# A nanobody against the FDX-ACB domain of phenylalanine–tRNA ligase

The surface this nanobody covers is a helix and a neighbouring β-strand, with hydrophobic side chains along both and strand backbone available for hydrogen bonding. It belongs to the FDX-ACB domain of the phenylalanine–tRNA ligase beta subunit from Rickettsia bellii.

Target sequence: SDYQANFRDYAFIIARDQPVGEIISYINNFNKKLVKSVILFDIYSGDKLPSGKKSIAIRVGLQADDRTLNEDDLNSFSKDLIANIEQKFQGTLR

Starting nanobody: EVQLVESGGGVVQPGGSLRLSCAASGFTFDDYLMYWYRQAAGIERELIAAISSDGNTKYVDSVKGRFTISRDNSENTMYLQMNSLRAEDTGLYYCARGLYVINNGDFLPNPNSWGQGTLVTVSS

Predicted starting complex, target first:
């Protein structure tokens, strides 16, 4: 694509026993027209989280094939993604 | 402390078999992609096989059909079964772990911790 890529970073608190690969795959398939990359860049399981929880940090690359995404597009994507992660994986935005 | 300890290397004749093991500790094994890399003398380390936490595998063409990567998440251990070994398979074999990177639908290797390696020598 000749159009500009945009990146959004998310940190989610999830259950310690939740496989991270399932979440990464879910995000990759969440909106195949827009999601071009998914990077897990940190996993934290330390003492600052409630027992049984871990935190994951993810960068999502977004790019449309037919136009440059604007801020409304990016915010709408983020709202939908966050809601779906909360619903499907019981994850909460940190 | 993250530790990856390879074992099972040795000297074999062409056509022979070896099974490598990588014992992991100090992290949640199930959260990571795991890799085997190899390094022949004078060459950079090269990826030869990868396995996701749910068992999806990827191989370079030179080892497809001869090598099998597997993992036992309950034992925090990854394996490489190497069959039909050739002289060109000689090298130091490294276990590595990595975080998930997907680009244009493809998982990309992103190793961030390494073992010390186990030597495999295939010679007549």
């Amino acid at each position: 694509s000749d159009y500009q890529a945009n990146f959004r970073d998310y940190a989610f608190i999830i259950a310690r026993d939740q496989p991270v690969g399932e979440i990464i795959s879910y995000i990759n398939n969440f909106n195949k027209k827009l999601v071009k990359s998914v990077i897990l860049f940190d996993i934290y399981s330390g003492d600052k989280l409630p027992s049984g929880k871990k935190s994951i940090a993810i960068r999502v690359g977004l790019q449309a094939d037919d136009r440059t995404l604007n801020e409304d597009d990016l915010n709408s994507f983020s709202k939908d993604l966050i809601a779906n992660i909360e619903q499907k994986f019981q994850g909460t935005l940190r | 402390e993250v530790q990856l300890v390879e074992s099972g290397g040795g000297v074999v004749q062409p056509g022979g078999s070896l099974r490598l093991s990588c014992a992991a500790s100090g992290f949640t094994f199930d959260d990571y992609l795991m890799y085997w890399y190899r390094q022949a003398a004078g060459i950079e380390r090269e990826l030869i096989a990868a396995i996701s936490s749910d068992g999806n595998t990827k191989y370079v063409d030179s080892v497809k059909g001869r090598f099998t990567i597997s993992r036992d998440n309950s034992e925090n251990t990854m394996y490489l079964q190497m069959n039909s070994l050739r002289a060109e398979d000689t090298g130091l074999y490294y276990c590595a772990r990595g975080l998930y990177v997907i680009n244009n639908g493809d998982f990309l290797p992103n190793p961030n911790s390494w073992g010390q390696g186990t030597l495999v020598t295939v010679s007549s």

Residues are numbered sequentially along each chain, without an antibody numbering scheme. Nothing here is measured: the structures are predictions, and each outcome reflects how a model rates that variant's interface.

The binder's CDR3 runs along the strand, where Y100, I102 and N104 make backbone-to-backbone hydrogen bonds with target L40, V38 and K36, respectively. In CDR1, D31 and Y32 rest against target I43, and D31 forms a salt bridge with target K54. Each round makes one or more swaps in the reference, the best design so far.

## Round 1: L99P, Y100F and N103K

With L99P, Y100F and N103K in CDR3, the design ranks far worse. In the reference, L99 lies against target L40, F41 and I43, Y100 covers target G21, I24 and L40, and N103 grazes target K36 and S37. The variant cannot be placed reliably, so its contacts are unknown. Proline may distort the backbone beside the strand pairing, but no single swap can be blamed. The starting design stays.

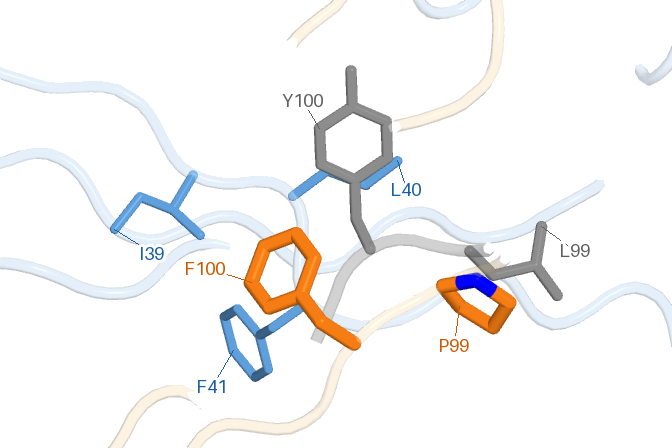
Y100F and L99P near target I39, L40 and F41, with the old binder overlaid on the new pose, old side chains gray, new ones orange and target residues blue. In every panel, a dashed line is a polar contact in that particular model; some don't hold up in repeat predictions, and the text doesn't count them.

## Round 2: Y100F, V101I and G105N

Combining Y100F, V101I and G105N is predicted to weaken binding greatly. Beforehand, Y100 spans helix and strand, V101 sits on target I39, and G105 just reaches target N28. Again the new placement is too uncertain to interpret. Sharing Y100F with round 1 casts suspicion on the lost hydroxyl, though neither round isolates it. All three swaps are dropped.

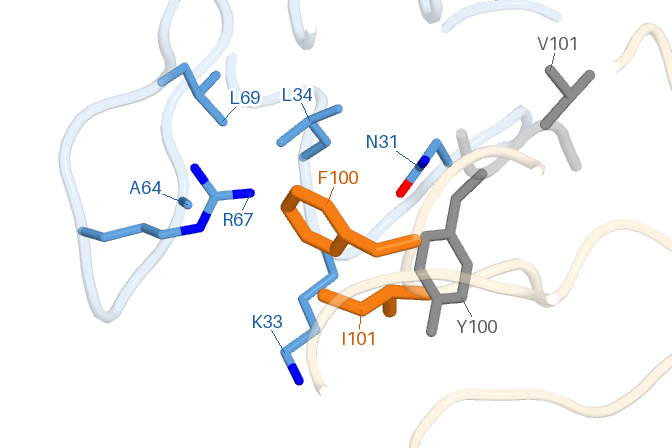
Y100F and V101I, with the old binder overlaid on the new pose and target N31, K33, L34, A64, R67 and L69 drawn.

## Round 3: S53F

S53F, in CDR2, outperforms the reference in silico. The serine has no consistent contact, whereas phenylalanine reaches target P19, G21 and E22 at the start of the helix. A flat ring plausibly suits this spot, where proline offers a nonpolar face and glycine leaves the backbone exposed. This becomes the reference.

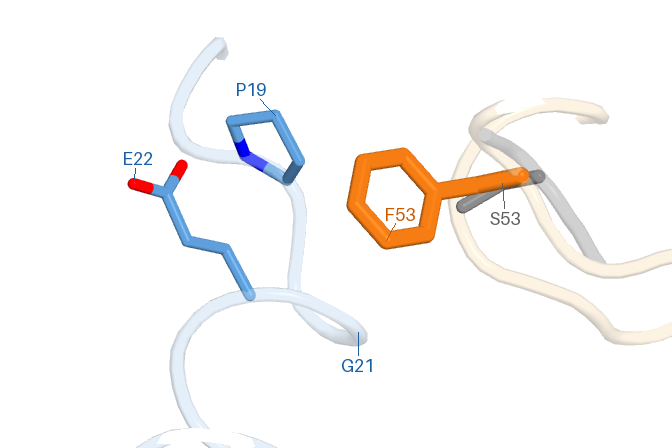
S53F beside target P19, G21 and E22.

## Round 4: G105N

On its own, G105N ranks about the same. Where glycine only brushes target N28, the asparagine hydrogen-bonds to N28 and K32, while binder F53 loses touch with target E22. Exposed hydrogen bonds may gain little because they replace bonds to water. The swap is not kept.

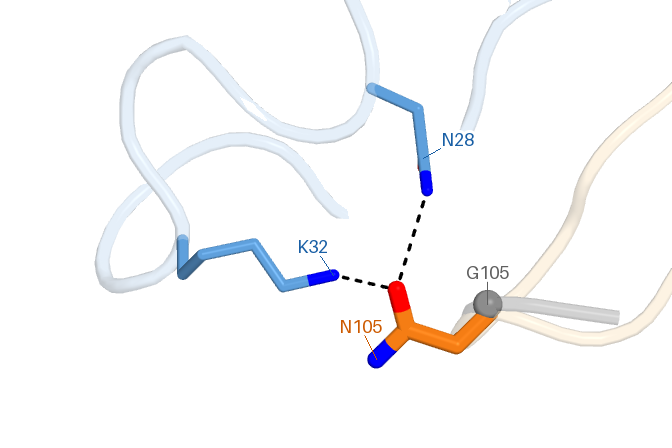
G105N with target N28 and K32.

## Round 5: L108V

Predicted binding is essentially unchanged by L108V. Neither side chain at this CDR3 position engages the target steadily. Elsewhere, binder T28 and D31 pick up contacts with target R16, including a salt bridge from D31, which also leaves target V20. These shifts bring no net benefit, and the reference stands.

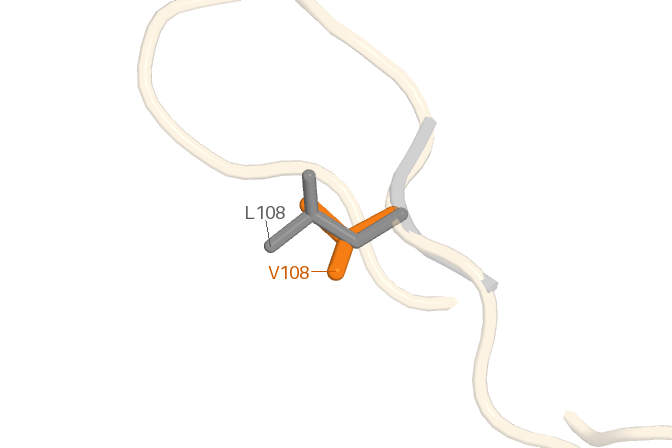
L108V, with no target residue close enough to draw.

## Round 6: D31Y, F53Q and N103Y

The variant carrying D31Y, F53Q and N103Y is expected to be a much weaker binder. Y31 keeps target I43 and gains a hydrogen bond to S45, but gives up V20 and the K54 salt bridge. Q53 loses the helix patch, and Y103 stays as peripheral as the asparagine. Binder Y32 also leaves target I43, although Y100 gains target V20. Losing the charge pair, the ring or both probably explains the drop. Nothing carries forward.

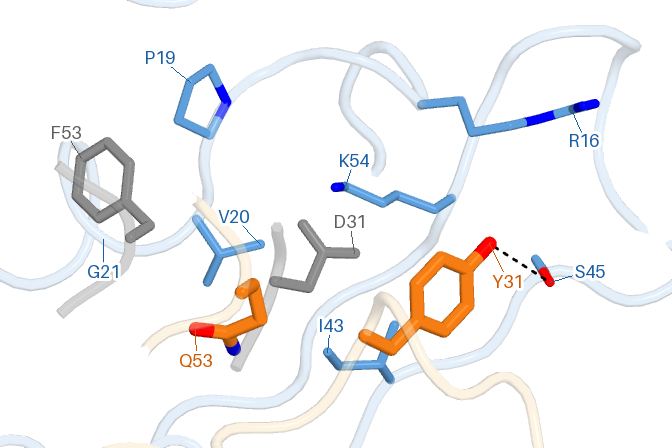
D31Y and F53Q among target R16, P19, V20, G21, I43, S45 and K54.

## Round 7: N103V, G105N and D106E

Together, N103V, G105N and D106E rank slightly better. V103 skims target K36 and S37 as asparagine does, N105 again hydrogen-bonds to target N28 and K32, and neither acid at 106 has a steady partner. Since G105N alone is neutral, the small gain may come from the other swaps or the combination. All three enter the reference.

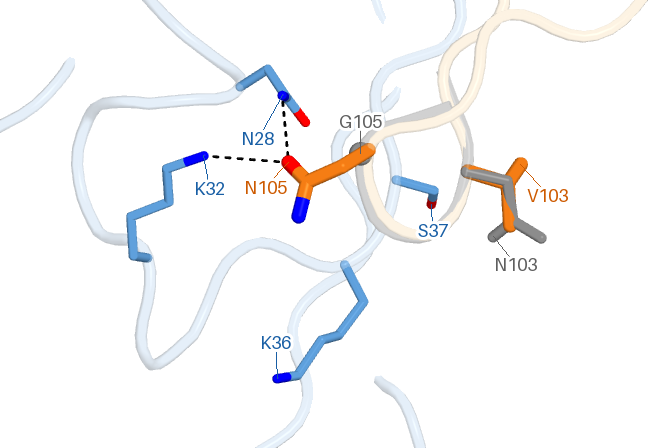
G105N and N103V with target N28, K32, K36 and S37.

## Round 8: F53S

The reversal F53S is predicted to weaken binding. Contact with target P19, G21 and E22 disappears. CDR1 shifts too: D31 trades target V20 for a salt bridge with R16, and Y32 loses target I43. This mirrors round 3 and supports a role for the ring, so F53 stays.

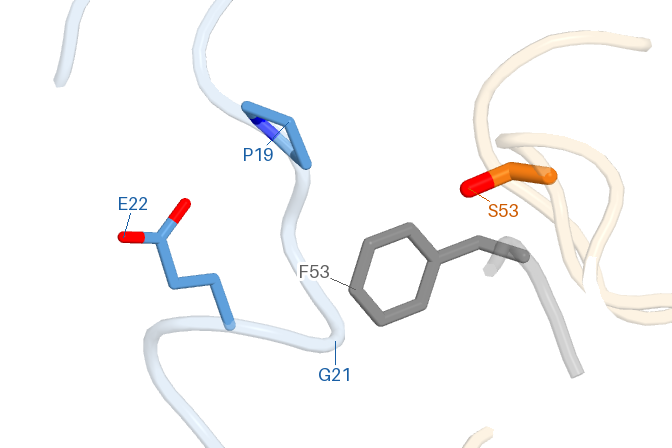
F53S next to target P19, G21 and E22.

## Round 9: F53L

F53L underperforms the reference in silico. Leucine still meets target P19 but misses G21 and E22. Hydrophobicity alone seems insufficient, and the patch probably needs the reach and flat face of the ring. Phenylalanine is retained.

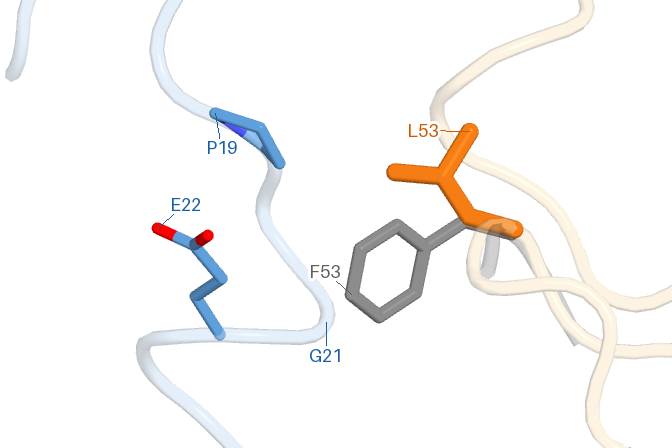
F53L with target P19, G21 and E22.

## Round 10: S52T

With S52T, the nanobody is expected to be a stronger binder. Neither residue makes a lasting target contact, so the contacts do not explain the gain. The β-branched threonine might steady CDR2 and its neighbour F53, but that is conjecture. T52 joins the reference.

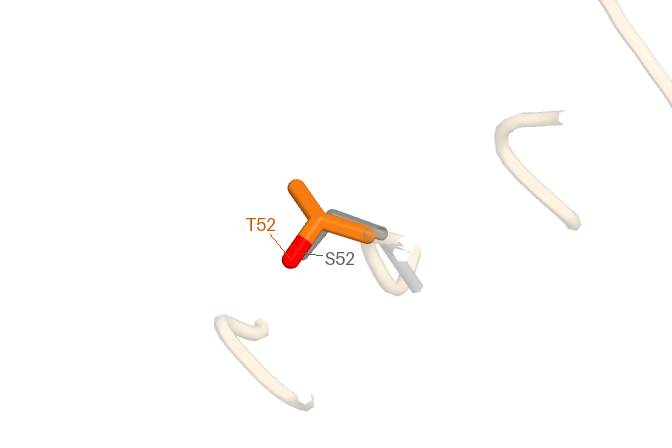
S52T, with no target residue near enough to show.

## Round 11: F53G, V103P and N105G

F53G, V103P and N105G together rank far worse. G53 abandons target P19, G21 and E22. P103 remains marginal beside target K36 and S37, but neighbouring binder N104 loses its backbone bond to K36. G105 keeps a hydrogen bond to target N28, using its backbone. CDR1 gains contacts with target R16 as D31 leaves V20. Ring loss probably contributes, and proline may disturb the strand pairing, but their shares cannot be separated. The reference is unchanged.

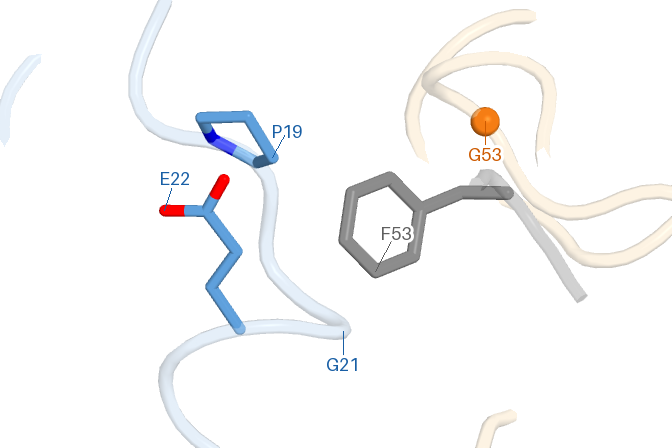
F53G alongside target P19, G21 and E22.

## Round 12: V101I

V101I performs on a par with the reference in silico. Both side chains lean on target I39, and the extra carbon finds no new partner. Valine stays, and this swap looks an unlikely sole cause of the drop in round 2.

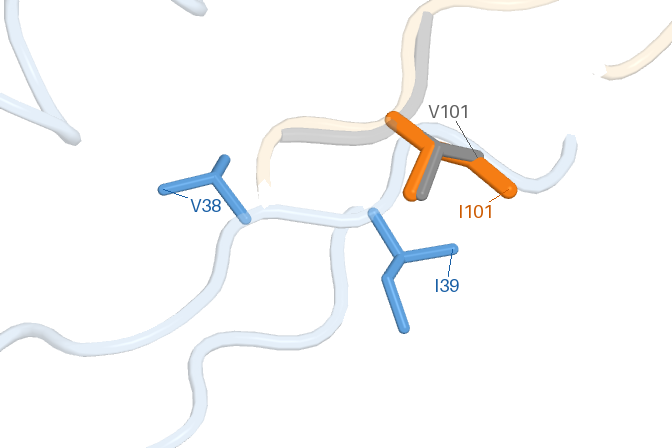
V101I beside target V38 and I39.

## Round 13: D31L

D31L is predicted to weaken binding sharply. Leucine touches target I43 and K54, but cannot form the salt bridge and no longer meets V20. Binder Y32 also loses target I43, and F53 slips off target G21 and E22. Together with round 6, this suggests that the charge pair helps position both CDR1 and CDR2. Aspartate is kept.

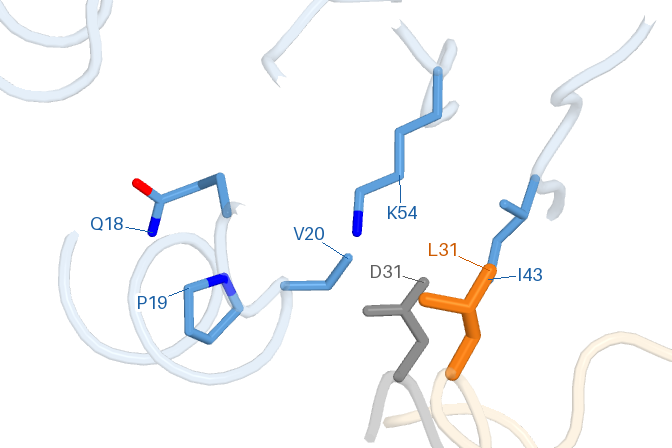
D31L among target Q18, P19, V20, I43 and K54.

## Round 14: Y100F

Alone, Y100F ranks far worse. Phenylalanine preserves the packing against target G21, I24 and L40 and the backbone bond to L40, so its own contacts do not explain the result. Binder F53, however, loses target P19 and E22, hinting that the hydroxyl helps organise the two rings near the helix. The swap may well contribute to the drops in rounds 1 and 2. Tyrosine remains.

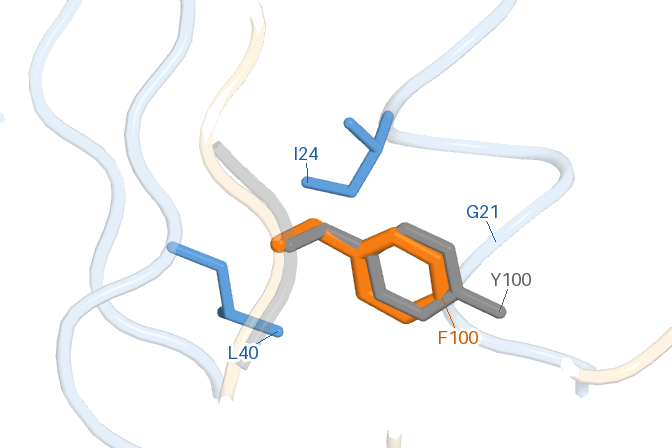
Y100F with target G21, I24 and L40.

## The final design: S52T, S53F, N103V, G105N and D106E

The best design is the reference from round 10. It ranks far better than the start, and its interface is predicted with confidence.

Final sequence: EVQLVESGGGVVQPGGSLRLSCAASGFTFDDYLMYWYRQAAGIERELIAAITFDGNTKYVDSVKGRFTISRDNSENTMYLQMNSLRAEDTGLYYCARGLYVIVNNEFLPNPNSWGQGTLVTVSS

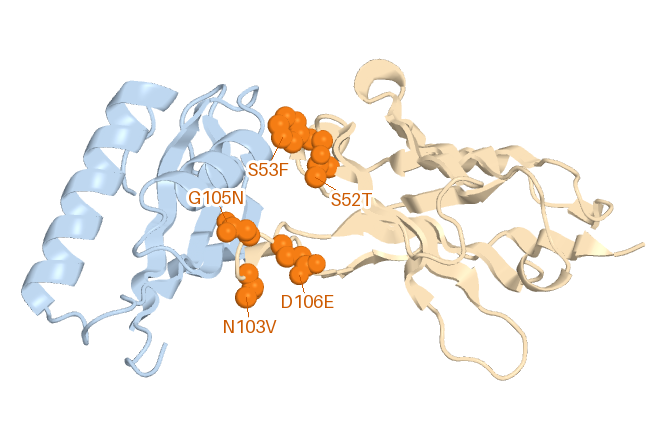
The whole final complex, with the target pale blue, the binder pale orange and side chains that differ from the start as orange spheres.

## What this target wants from a binder

The predictions favor a CDR3 that pairs with the target strand through the backbone of positions 100, 102 and 104. Hydrophobic L99, V101 and I102 cover the strand and helix, with isoleucine equally acceptable at 101. They also favor tyrosine at 100, aspartate at 31 opposite target K54, and phenylalanine at 53 over target P19, G21 and E22. Threonine at 52 helps without steady contact, while V103, N105 and E106 help slightly as a set.

On the same computed evidence, avoid removing the Y100 hydroxyl, making position 31 hydrophobic or shrinking F53. Prolines at 99 and 103 are suspect, though tested only alongside other swaps. Extra polar contacts with target R16, N28 or K32 are not enough in themselves to improve predicted binding.